Student: An arginine stands out among the hydrophobic side chains of this site, with acidic binder residues gathered around it. The target is a LuxR family transcriptional regulator from the Burkholderia cepacia complex, and the binder is a 74-residue minibinder.

Target sequence: MKPQELNQFAVETMKFLSTILRTDKMLFYTVDRSADGPIFVPRDIDEDLLTSYMSSMRDVDPFNTERAWLSGSSVEVASKGAARVPYGERFMDFFGSYGFGEIVELFFRDAKRQLRGGLSIPLTHSQSKEEDVRRVVLDVANCHRFIEFNFVSQRLNASDADAEWYLNDFPLSKRETQIARLIADGRSNQEISEALCISLATVKSHLNNIFGKVQVTSRTALAAKILRQAVIR

Starting binder: MTKEEIKEKLEELAAELVEKARELQRLVKEINRLKSEGGDQDEIAALYFQGLKVFLQTFEIDKQIEKYERMLAA

Predicted starting complex, target first:
């Protein structure tokens, strides 16, 4: 992803979330293993906060890029993470000095579960009651998969190889994988027959084998199982 | 509910999920197309809101599928 495209994605994502969460304060970042650290795109975050964080708080951040990489998590709450790391109280006190009582962290991972970026949502002290934090966590969890899906799809430009990664959980042959993809795309047996240059009888034979392997009884159930894996995962 | 009624409901939910998942994929493709053409940020943001609405519908259908799958196994 080019730097300009990354900035546009971050701005759009934060604008989207700001409307849902009724907060304007967010920090988008990307993981770049070849650079001196994450690249930040702030929304309504004090420049002093970012400068001070980079100079003194990274090591005590419960979800710095190294810890986030190892955790495998999708959504976390900073106060809970801080209880589990050395000097995590200093990290929470640091954000407290800027008026924040809590931080909700989102992590965006690719299909291989590698950390590609994240989003920090600091909440004021008045927004940090346990029930308010729980609501924010629920709201971001509902849209986290959509944001991650869009982030990965945009980055990869939906190559055929990447579009088929979700089929790897099923024990399908190469031809069966081609047919299953066409079923998920809504193709009829006749259209599949024409696209793959095989007889209608051969398509039906492959479908019966696919149904057995995936343990479904209809093409609608097959398509649902494939698309469920591709979209909701 | 009989096991047959549960299976019929699961087939209906599967059809609904397929429809919504395909709609979501079309919205994401449109978002990506507009971005590649330097499209207006307000149009892209509107498509994000549509995408979230459809995604939440898909997620809710998935929760119902899980519920009926558990009923069928009981």
């Amino acid at each position: 992803m080019k730097p300009q495209e990354l900035n546009q994605f971050a701005v759009e994502t934060m604008k989207f979330l700001s409307t849902i969460l009724r907060t304007d304060k967010m920090l988008f970042y990307t993981v770049d293993r070849s650079a001196d650290g994450p690249i930040f795109v702030p929304r309504d975050i004090d420049e002093d906060l970012l400068t001070s964080y980079m100079s003194s708080m990274r090591d005590v951040d419960p979800f710095n890029t190294e810890r986030a990489w190892l955790s495998g998590s999708s959504v976390e709450v900073a106060s809970k993470g801080a209880a589990r790391v050395p000097y995590g109280e200093r990290f929470m006190d640091f954000f407290g000095s800027y008026g924040f009582g809590e931080i909700v962290e989102l992590f965006f991972r690719d299909a291989k579960r590698q950390l590609r970026g994240g989003l920090s949502i600091p909440l004021t002290h008045s927004q940090s009651k346990e029930e308010d934090v729980r609501r924010v966590v629920l709201d971001v969890a509902n849209c986290h998969r959509f944001i991650e899906f869009n982030f990965v799809s945009q980055r990869l430009n939906a190559s055929d190889a990447d579009a088929e990664w979700y089929l790897n959980d099923f024990p399908l042959s190469k031809r069966e994988t081609q047919i299953a993809r066409l079923i998920a795309d809504g193709r009829s047996n006749q259209e599949i027959s024409e696209a793959l240059c095989i007889s209608l009888a051969t398509v039906k034979s492959h479908l019966n084998n696919i149904f057995g392997k995936v343990q479904v009884t209809s093409r609608t159930a097959l398509a649902a199982k494939i698309l469920r894996q591709a979209v909701i995962r | 509910m009989t096991k047959e009624e549960i299976k019929e409901k699961l087939e209906e939910l599967a059809a609904e999920l397929v429809e919504k998942a395909r709609e979501l994929q079309r919205l994401v493709k449109e978002i990506n197309r507009l971005k590649s053409e330097g499209g207006d940020q307000d149009e892209i943001a509107a498509l994000y809101f549509q995408g979230l609405k459809v995604f939440l519908q898909t997620f809710e259908i998935d929760k119902q599928i899980e519920k009926y799958e558990r009923m069928l196994a009981a």

Tutor: That is the target's Arg228. The structures are modeled, so every effect on binding is a prediction rather than a measurement. Replaced residues always belong to the binder, and the partners they touch belong to the target.

Student: In the binder's first helix, Leu17 rests against Ala224 and Arg228. In what direction, if any, would L17F move binding?

Tutor: Upward, by prediction, and it is carried forward. Phe17 keeps Arg228 and trades Ala224 for Leu227 and Ile232. The larger ring probably fills this hydrophobic patch better.

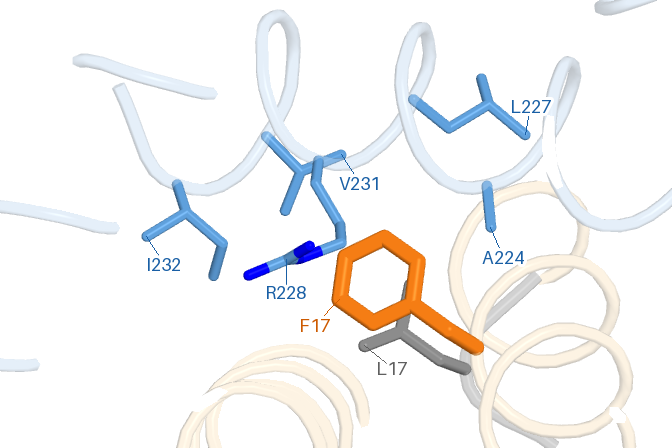
L17F near Leu227, Arg228 and Ile232, with the old side chain gray, the new one orange and target residues blue. Throughout, dashed lines are the polar contacts of just the one model drawn; the text goes by what most predictions agree on, which may be fewer bonds.

Student: Ala14 grazes Thr220, Ala221 and Ala224, while Leu52, in the second helix, meets Phe146 and Phe149. Is A14H with L52Q bad news for binding?

Tutor: Neither good nor bad in the model, so neither is kept. His14 sits more snugly against the same residues. Gln52 touches Phe16, Cys143 and Phe146 and hydrogen-bonds to the Asn142 backbone, perhaps offsetting the cost of burying an amide.

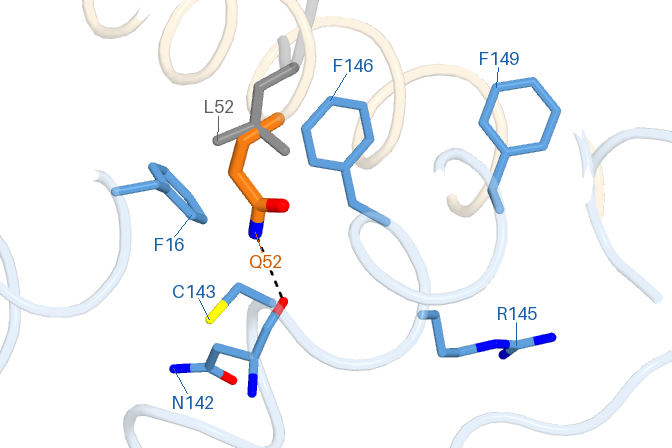
L52Q among target residues Phe16, Asn142, Cys143 and Phe146.

Student: Ile65 leans on Arg228. Is the effect of I65L on affinity positive, negative, or null?

Tutor: Null, as computed, and Ile65 stays. Leucine, similar in size and chemistry, makes the same contact.

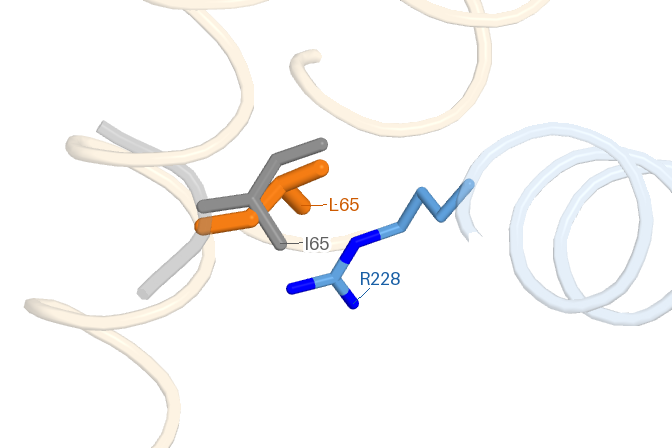
I65L beside the target's Arg228.

Student: Gln25 touches Leu156. If Q25F were made, would binding suffer?

Tutor: No, it is predicted to hold steady, and the best design so far is unchanged. Phe25 nestles against Phe149, Leu227, Ala230 and Val231. The contacts don't explain why this apparently good match brings no benefit.

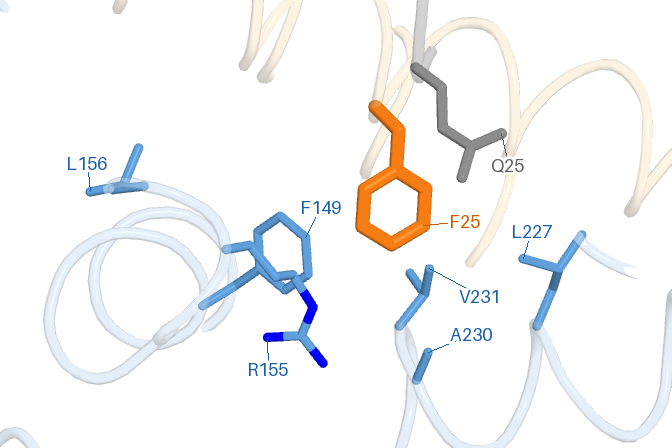
Q25F with target residues Phe149, Leu156, Leu227 and Val231.

Student: Say we combine Q25F with K35R, where Lys35 forms a salt bridge with Glu12. Gain, loss, or no real change?

Tutor: A predicted gain, and both are carried forward. Phe25 sits as before. Arg35 keeps the bridge, lies along Glu5, Gln8 and Glu12, and hydrogen-bonds to Gln154. Since Q25F alone is neutral, arginine's broader hydrogen-bonding group probably makes the difference, though it may need Phe25 alongside.

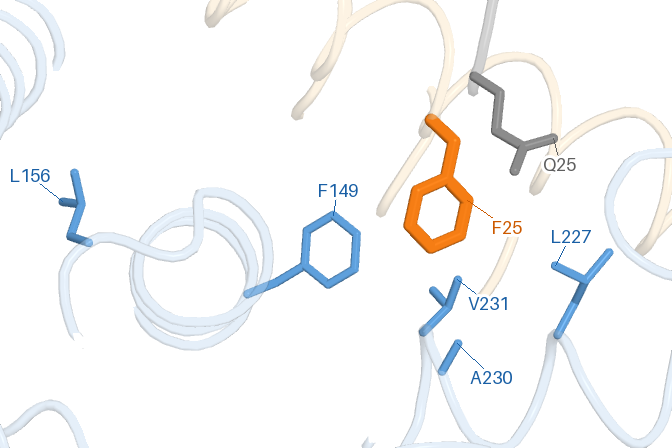
Q25F with target residues Phe149, Leu227, Ala230 and Val231.

Student: Arg22 hydrogen-bonds to the backbone of Ile183 and Ala184, and Ile31 just brushes Glu12. Would a variant with R22L and I31N be a stronger or weaker candidate?

Tutor: Weaker, the prediction suggests, so both are dropped. Leu22 touches Asp185 and Leu227 but cannot make those hydrogen bonds, and Asn31 has no stable partner. The lost bonds may matter, as may asparagine's poor fit to helices.

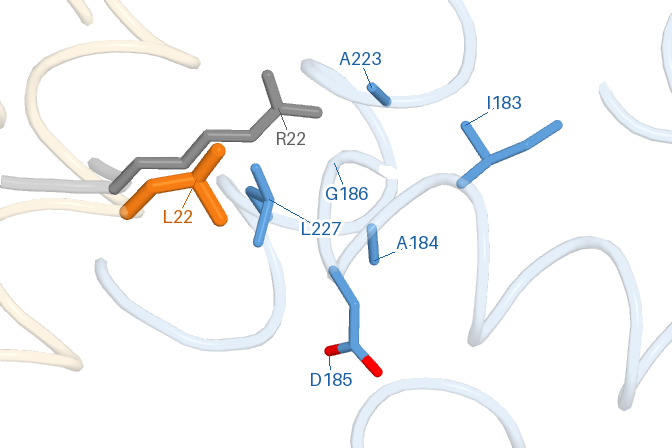
R22L near target residues Ile183, Ala184, Asp185 and Leu227.

Student: Ile65 still leans on Arg228 in the best design so far. Which way, if any, would I65L move binding now?

Tutor: Predicted binding stays put, and Ile65 remains. Leucine again touches Arg228, so the branching seems unimportant here.

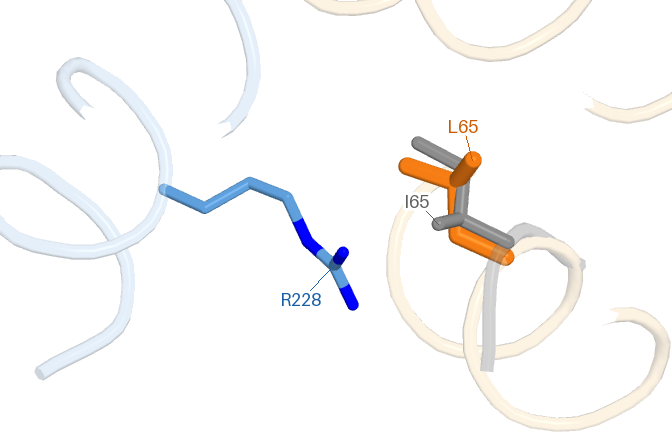
I65L against the target's Arg228.

Student: Gln41 skims Val11, Glu12 and Lys15, and Leu52 now sits against Phe16 and Phe146. Is Q41H with L52V bad news?

Tutor: Neither good nor bad, by prediction, and neither is kept. His41 only skims Lys15, while Val52 touches Phe16, Cys143 and Phe146. A smaller hydrophobic side chain apparently serves there, at least in this pairing.

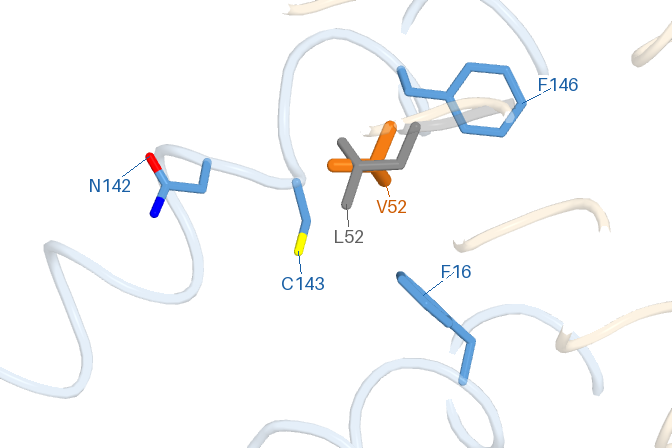
L52V among target residues Phe16, Cys143 and Phe146.

Student: Phe17 covers Leu227, Arg228 and Ile232. Tyr48 lies against Phe16 and Glu12, hydrogen-bonding to the latter. Is the effect of F17Q with Y48W positive, negative, or null?

Tutor: Negative in the model, so both are dropped. Gln17 hardly reaches Ala224 and Arg228. Trp48 keeps tyrosine's partners and adds Phe9, Thr13, Phe146 and Asn150. Given the L17F result, losing Phe17 is the likely cost, though this trial cannot clear the tryptophan.

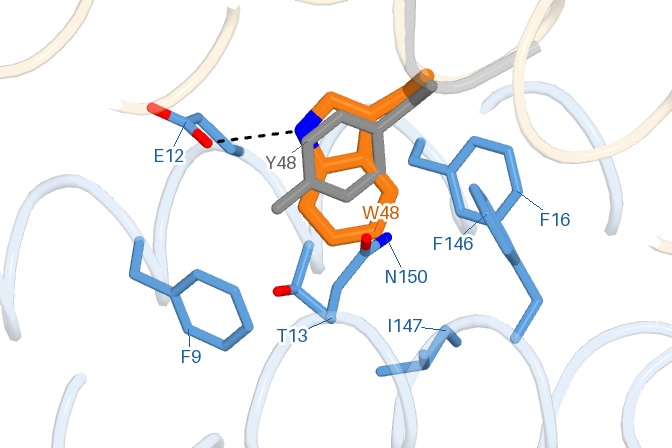
Y48W near target residues Phe9, Glu12, Phe16 and Phe146.

Student: Glu11 hydrogen-bonds to Ser218. If E11K were made, would binding suffer?

Tutor: No, it is expected to hold steady, and Glu11 stays. Lys11 finds no lasting contact, which suggests that the hydrogen bond is worth little.

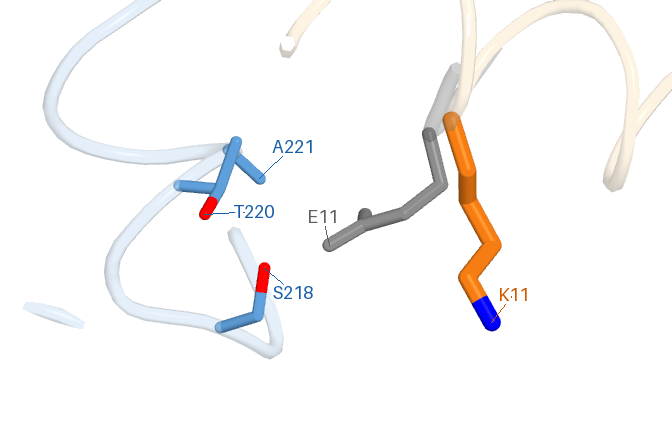
E11K near target residues Ser218, Thr220 and Ala221.

Student: Say we engineer E11F instead, replacing that same partner of Ser218. Gain, loss, or no real change?

Tutor: No real change is predicted, so Glu11 stays again. Phe11 rests on Thr220. With acidic, basic and aromatic residues faring alike, this position seems peripheral.

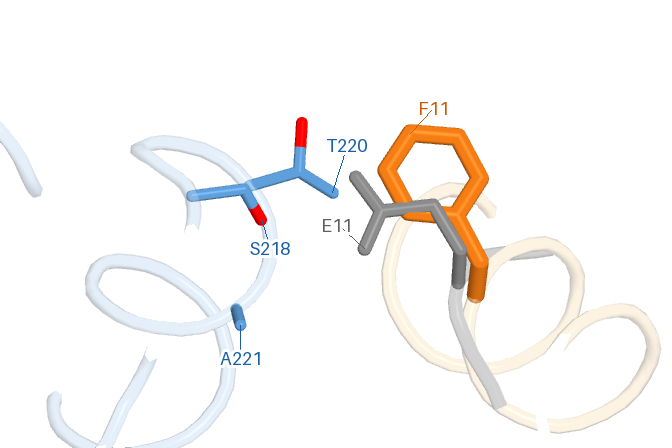
E11F near target residues Ser218, Thr220 and Ala221.

Student: Gly51 makes only glancing contact with Phe146. Would the G51H variant be a stronger or weaker candidate?

Tutor: Weaker, as modeled, and it is dropped. His51 meets Phe146 and Phe149 and hydrogen-bonds to Asn150, but the binder's Phe49 loses Thr19 and Ile20, and its Arg35 sits less closely on Glu12. The added bulk may wedge the helices away from the target.

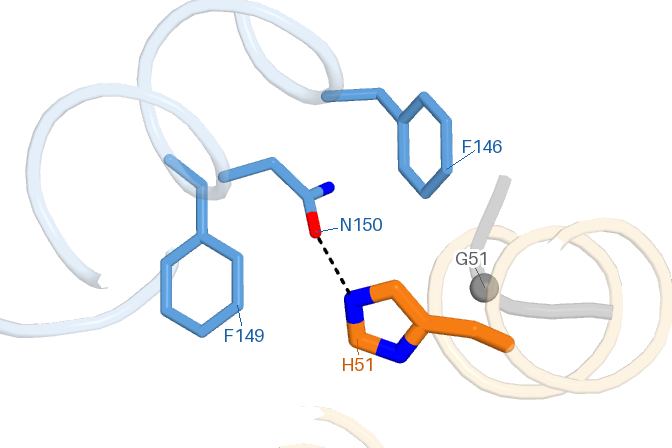
G51H facing target residues Phe146, Phe149 and Asn150.

Student: Tyr48 holds Glu12 and Phe16, while Phe55 sits among Arg145, Phe146, Phe149 and Val231. In what direction, if any, would Y48E with F55W move binding?

Tutor: Downward, by prediction, and neither is kept. Glu48 touches only Phe146, and Trp55 shifts to Glu148, Phe149 and Val152. The target's Glu12 may repel the new acid, and tryptophan may be too large for the original niche.

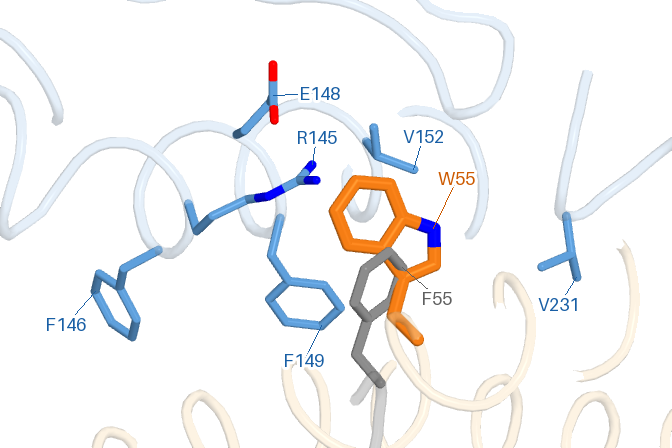
F55W with target residues Phe146, Glu148, Phe149 and Val152.

Student: Phe59 lies against Arg145. Is F59E bad news for binding?

Tutor: No, the prediction is good news, and it is carried forward. Glu59 still lies along Arg145 and adds a salt bridge. Pairing with that charge probably suits this spot better than covering it with a ring.

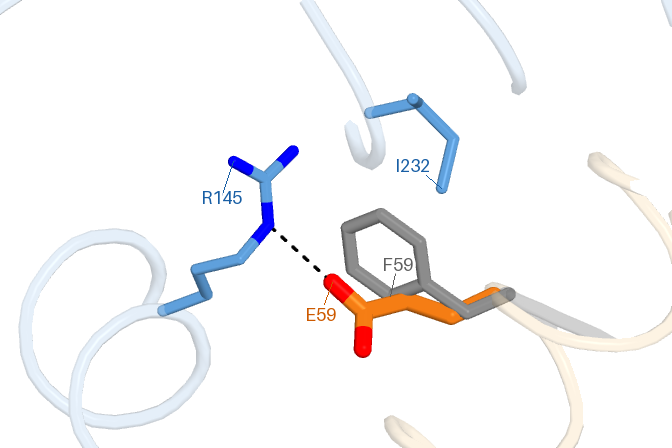
F59E beside target residues Arg145 and Ile232.

Student: Phe49 contacts Phe16, Thr19 and Ile20, and Thr58 lightly brushes Val231 and Ile232. Is the effect of F49W with T58F positive, negative, or null?

Tutor: Strongly negative, as computed, so both are dropped. Trp49 keeps the same partners, Phe58 presses on Val231 and Ile232, and the binder's Ile65 loses Arg228. Crowding is plausible, but the contacts don't explain so large a loss or identify which replacement causes it.

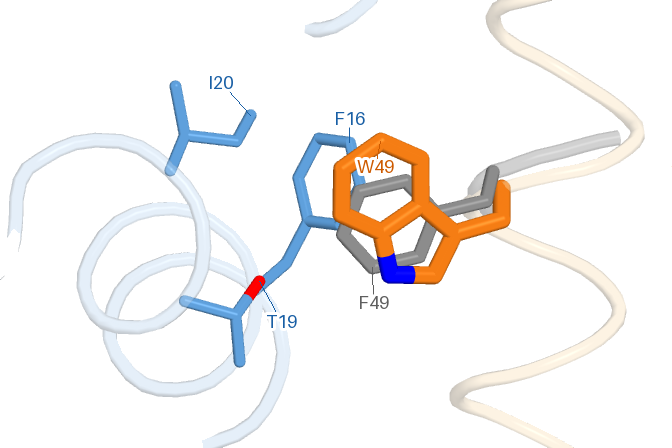
F49W against target residues Phe16, Thr19 and Ile20.

Student: Glu59 pairs with Arg145, and Asp62 pairs with Arg228 while touching Ile232. If E59Y and D62Y were made, would binding suffer?

Tutor: Yes, predicted binding suffers, and the acids stay. Each tyrosine touches the corresponding arginine and Ile232, but both salt bridges vanish. As with F59E, opposite charge appears preferable to a ring, though position 62 is not tested separately.

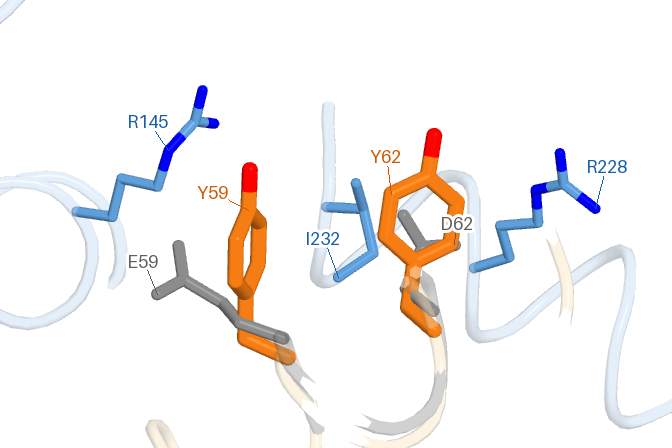
E59Y and D62Y with target residues Arg145, Arg228 and Ile232.

Student: Asp42 forms a salt bridge with Lys15, and Phe55 still meets Arg145, Phe146, Phe149 and Val231. Say we engineer D42Q and F55E. Gain, loss, or no real change?

Tutor: A predicted loss, so neither is kept. Gln42 loses its hold, and Glu55 retains only Arg145 and Phe146, without forming a salt bridge. The missing Lys15 pairing and a charge among aromatic rings could both contribute.

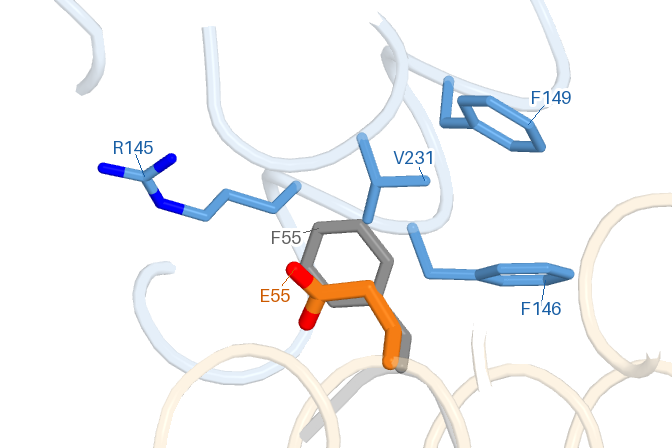
F55E among target residues Arg145, Phe146, Phe149 and Val231.

Student: Arg35 engages Gln8, Glu12 and Gln154, and Phe49 covers Phe16, Thr19 and Ile20. Would R35N with F49L make a stronger or weaker candidate?

Tutor: Weaker, the model suggests, and both are dropped. Asn35 touches Gln8 and Glu12 but loses the salt bridge and the Gln154 hydrogen bond. Leu49 misses Thr19, and the binder's Tyr48 loses its hydrogen bond to Glu12. Both new side chains may be too short.

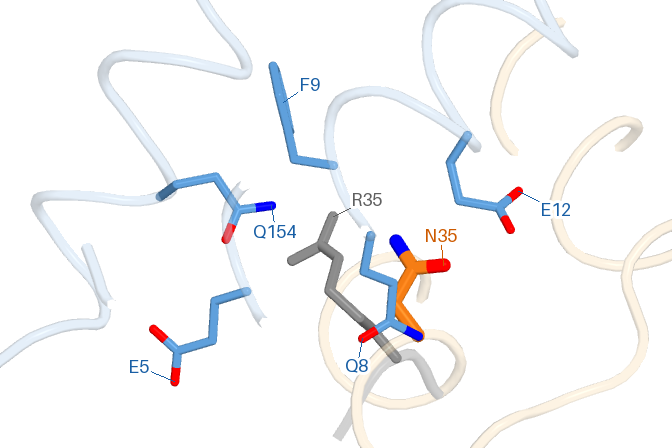
R35N near target residues Gln8, Glu12 and Gln154.

Student: Which design is best overall?

Tutor: The one carrying L17F, Q25F, K35R and F59E. It is predicted to bind far better than the start, with a confidently modeled interface.

Its sequence: MTKEEIKEKLEELAAEFVEKARELFRLVKEINRLRSEGGDQDEIAALYFQGLKVFLQTEEIDKQIEKYERMLAA

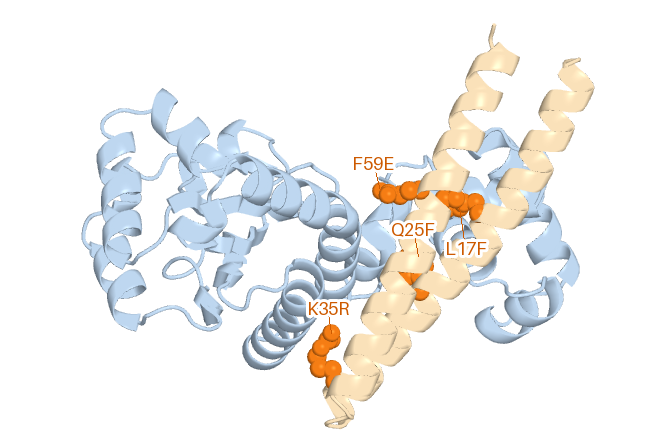
The final complex, with the target pale blue, the binder pale orange, and L17F, Q25F, K35R and F59E as orange spheres.

Student: What does this target want from a binder?

Tutor: The predictions favor a hydrophobic center bordered by complementary charges. On the binder, the clearest cases are phenylalanine at 17, against Leu227, Arg228 and Ile232, and glutamate at 59, opposite Arg145. Arginine at 35, reaching Glu12 and Gln154, is favored in company with Phe25.

They also favor keeping the binder's Tyr48, Phe49 and Phe55 on the surface around the target's Phe16 and Phe146, along with its polar anchors Arg22, Asp42 and Asp62, although that evidence comes from paired replacements. Binder positions 11, 52 and 65 tolerate the alternatives tried.

The predictions disfavor histidine's bulk at 51, enlarging 49 and 58 together, and combinations that remove salt bridges or make central aromatic positions polar. Extra contacts alone do not ensure better predicted binding.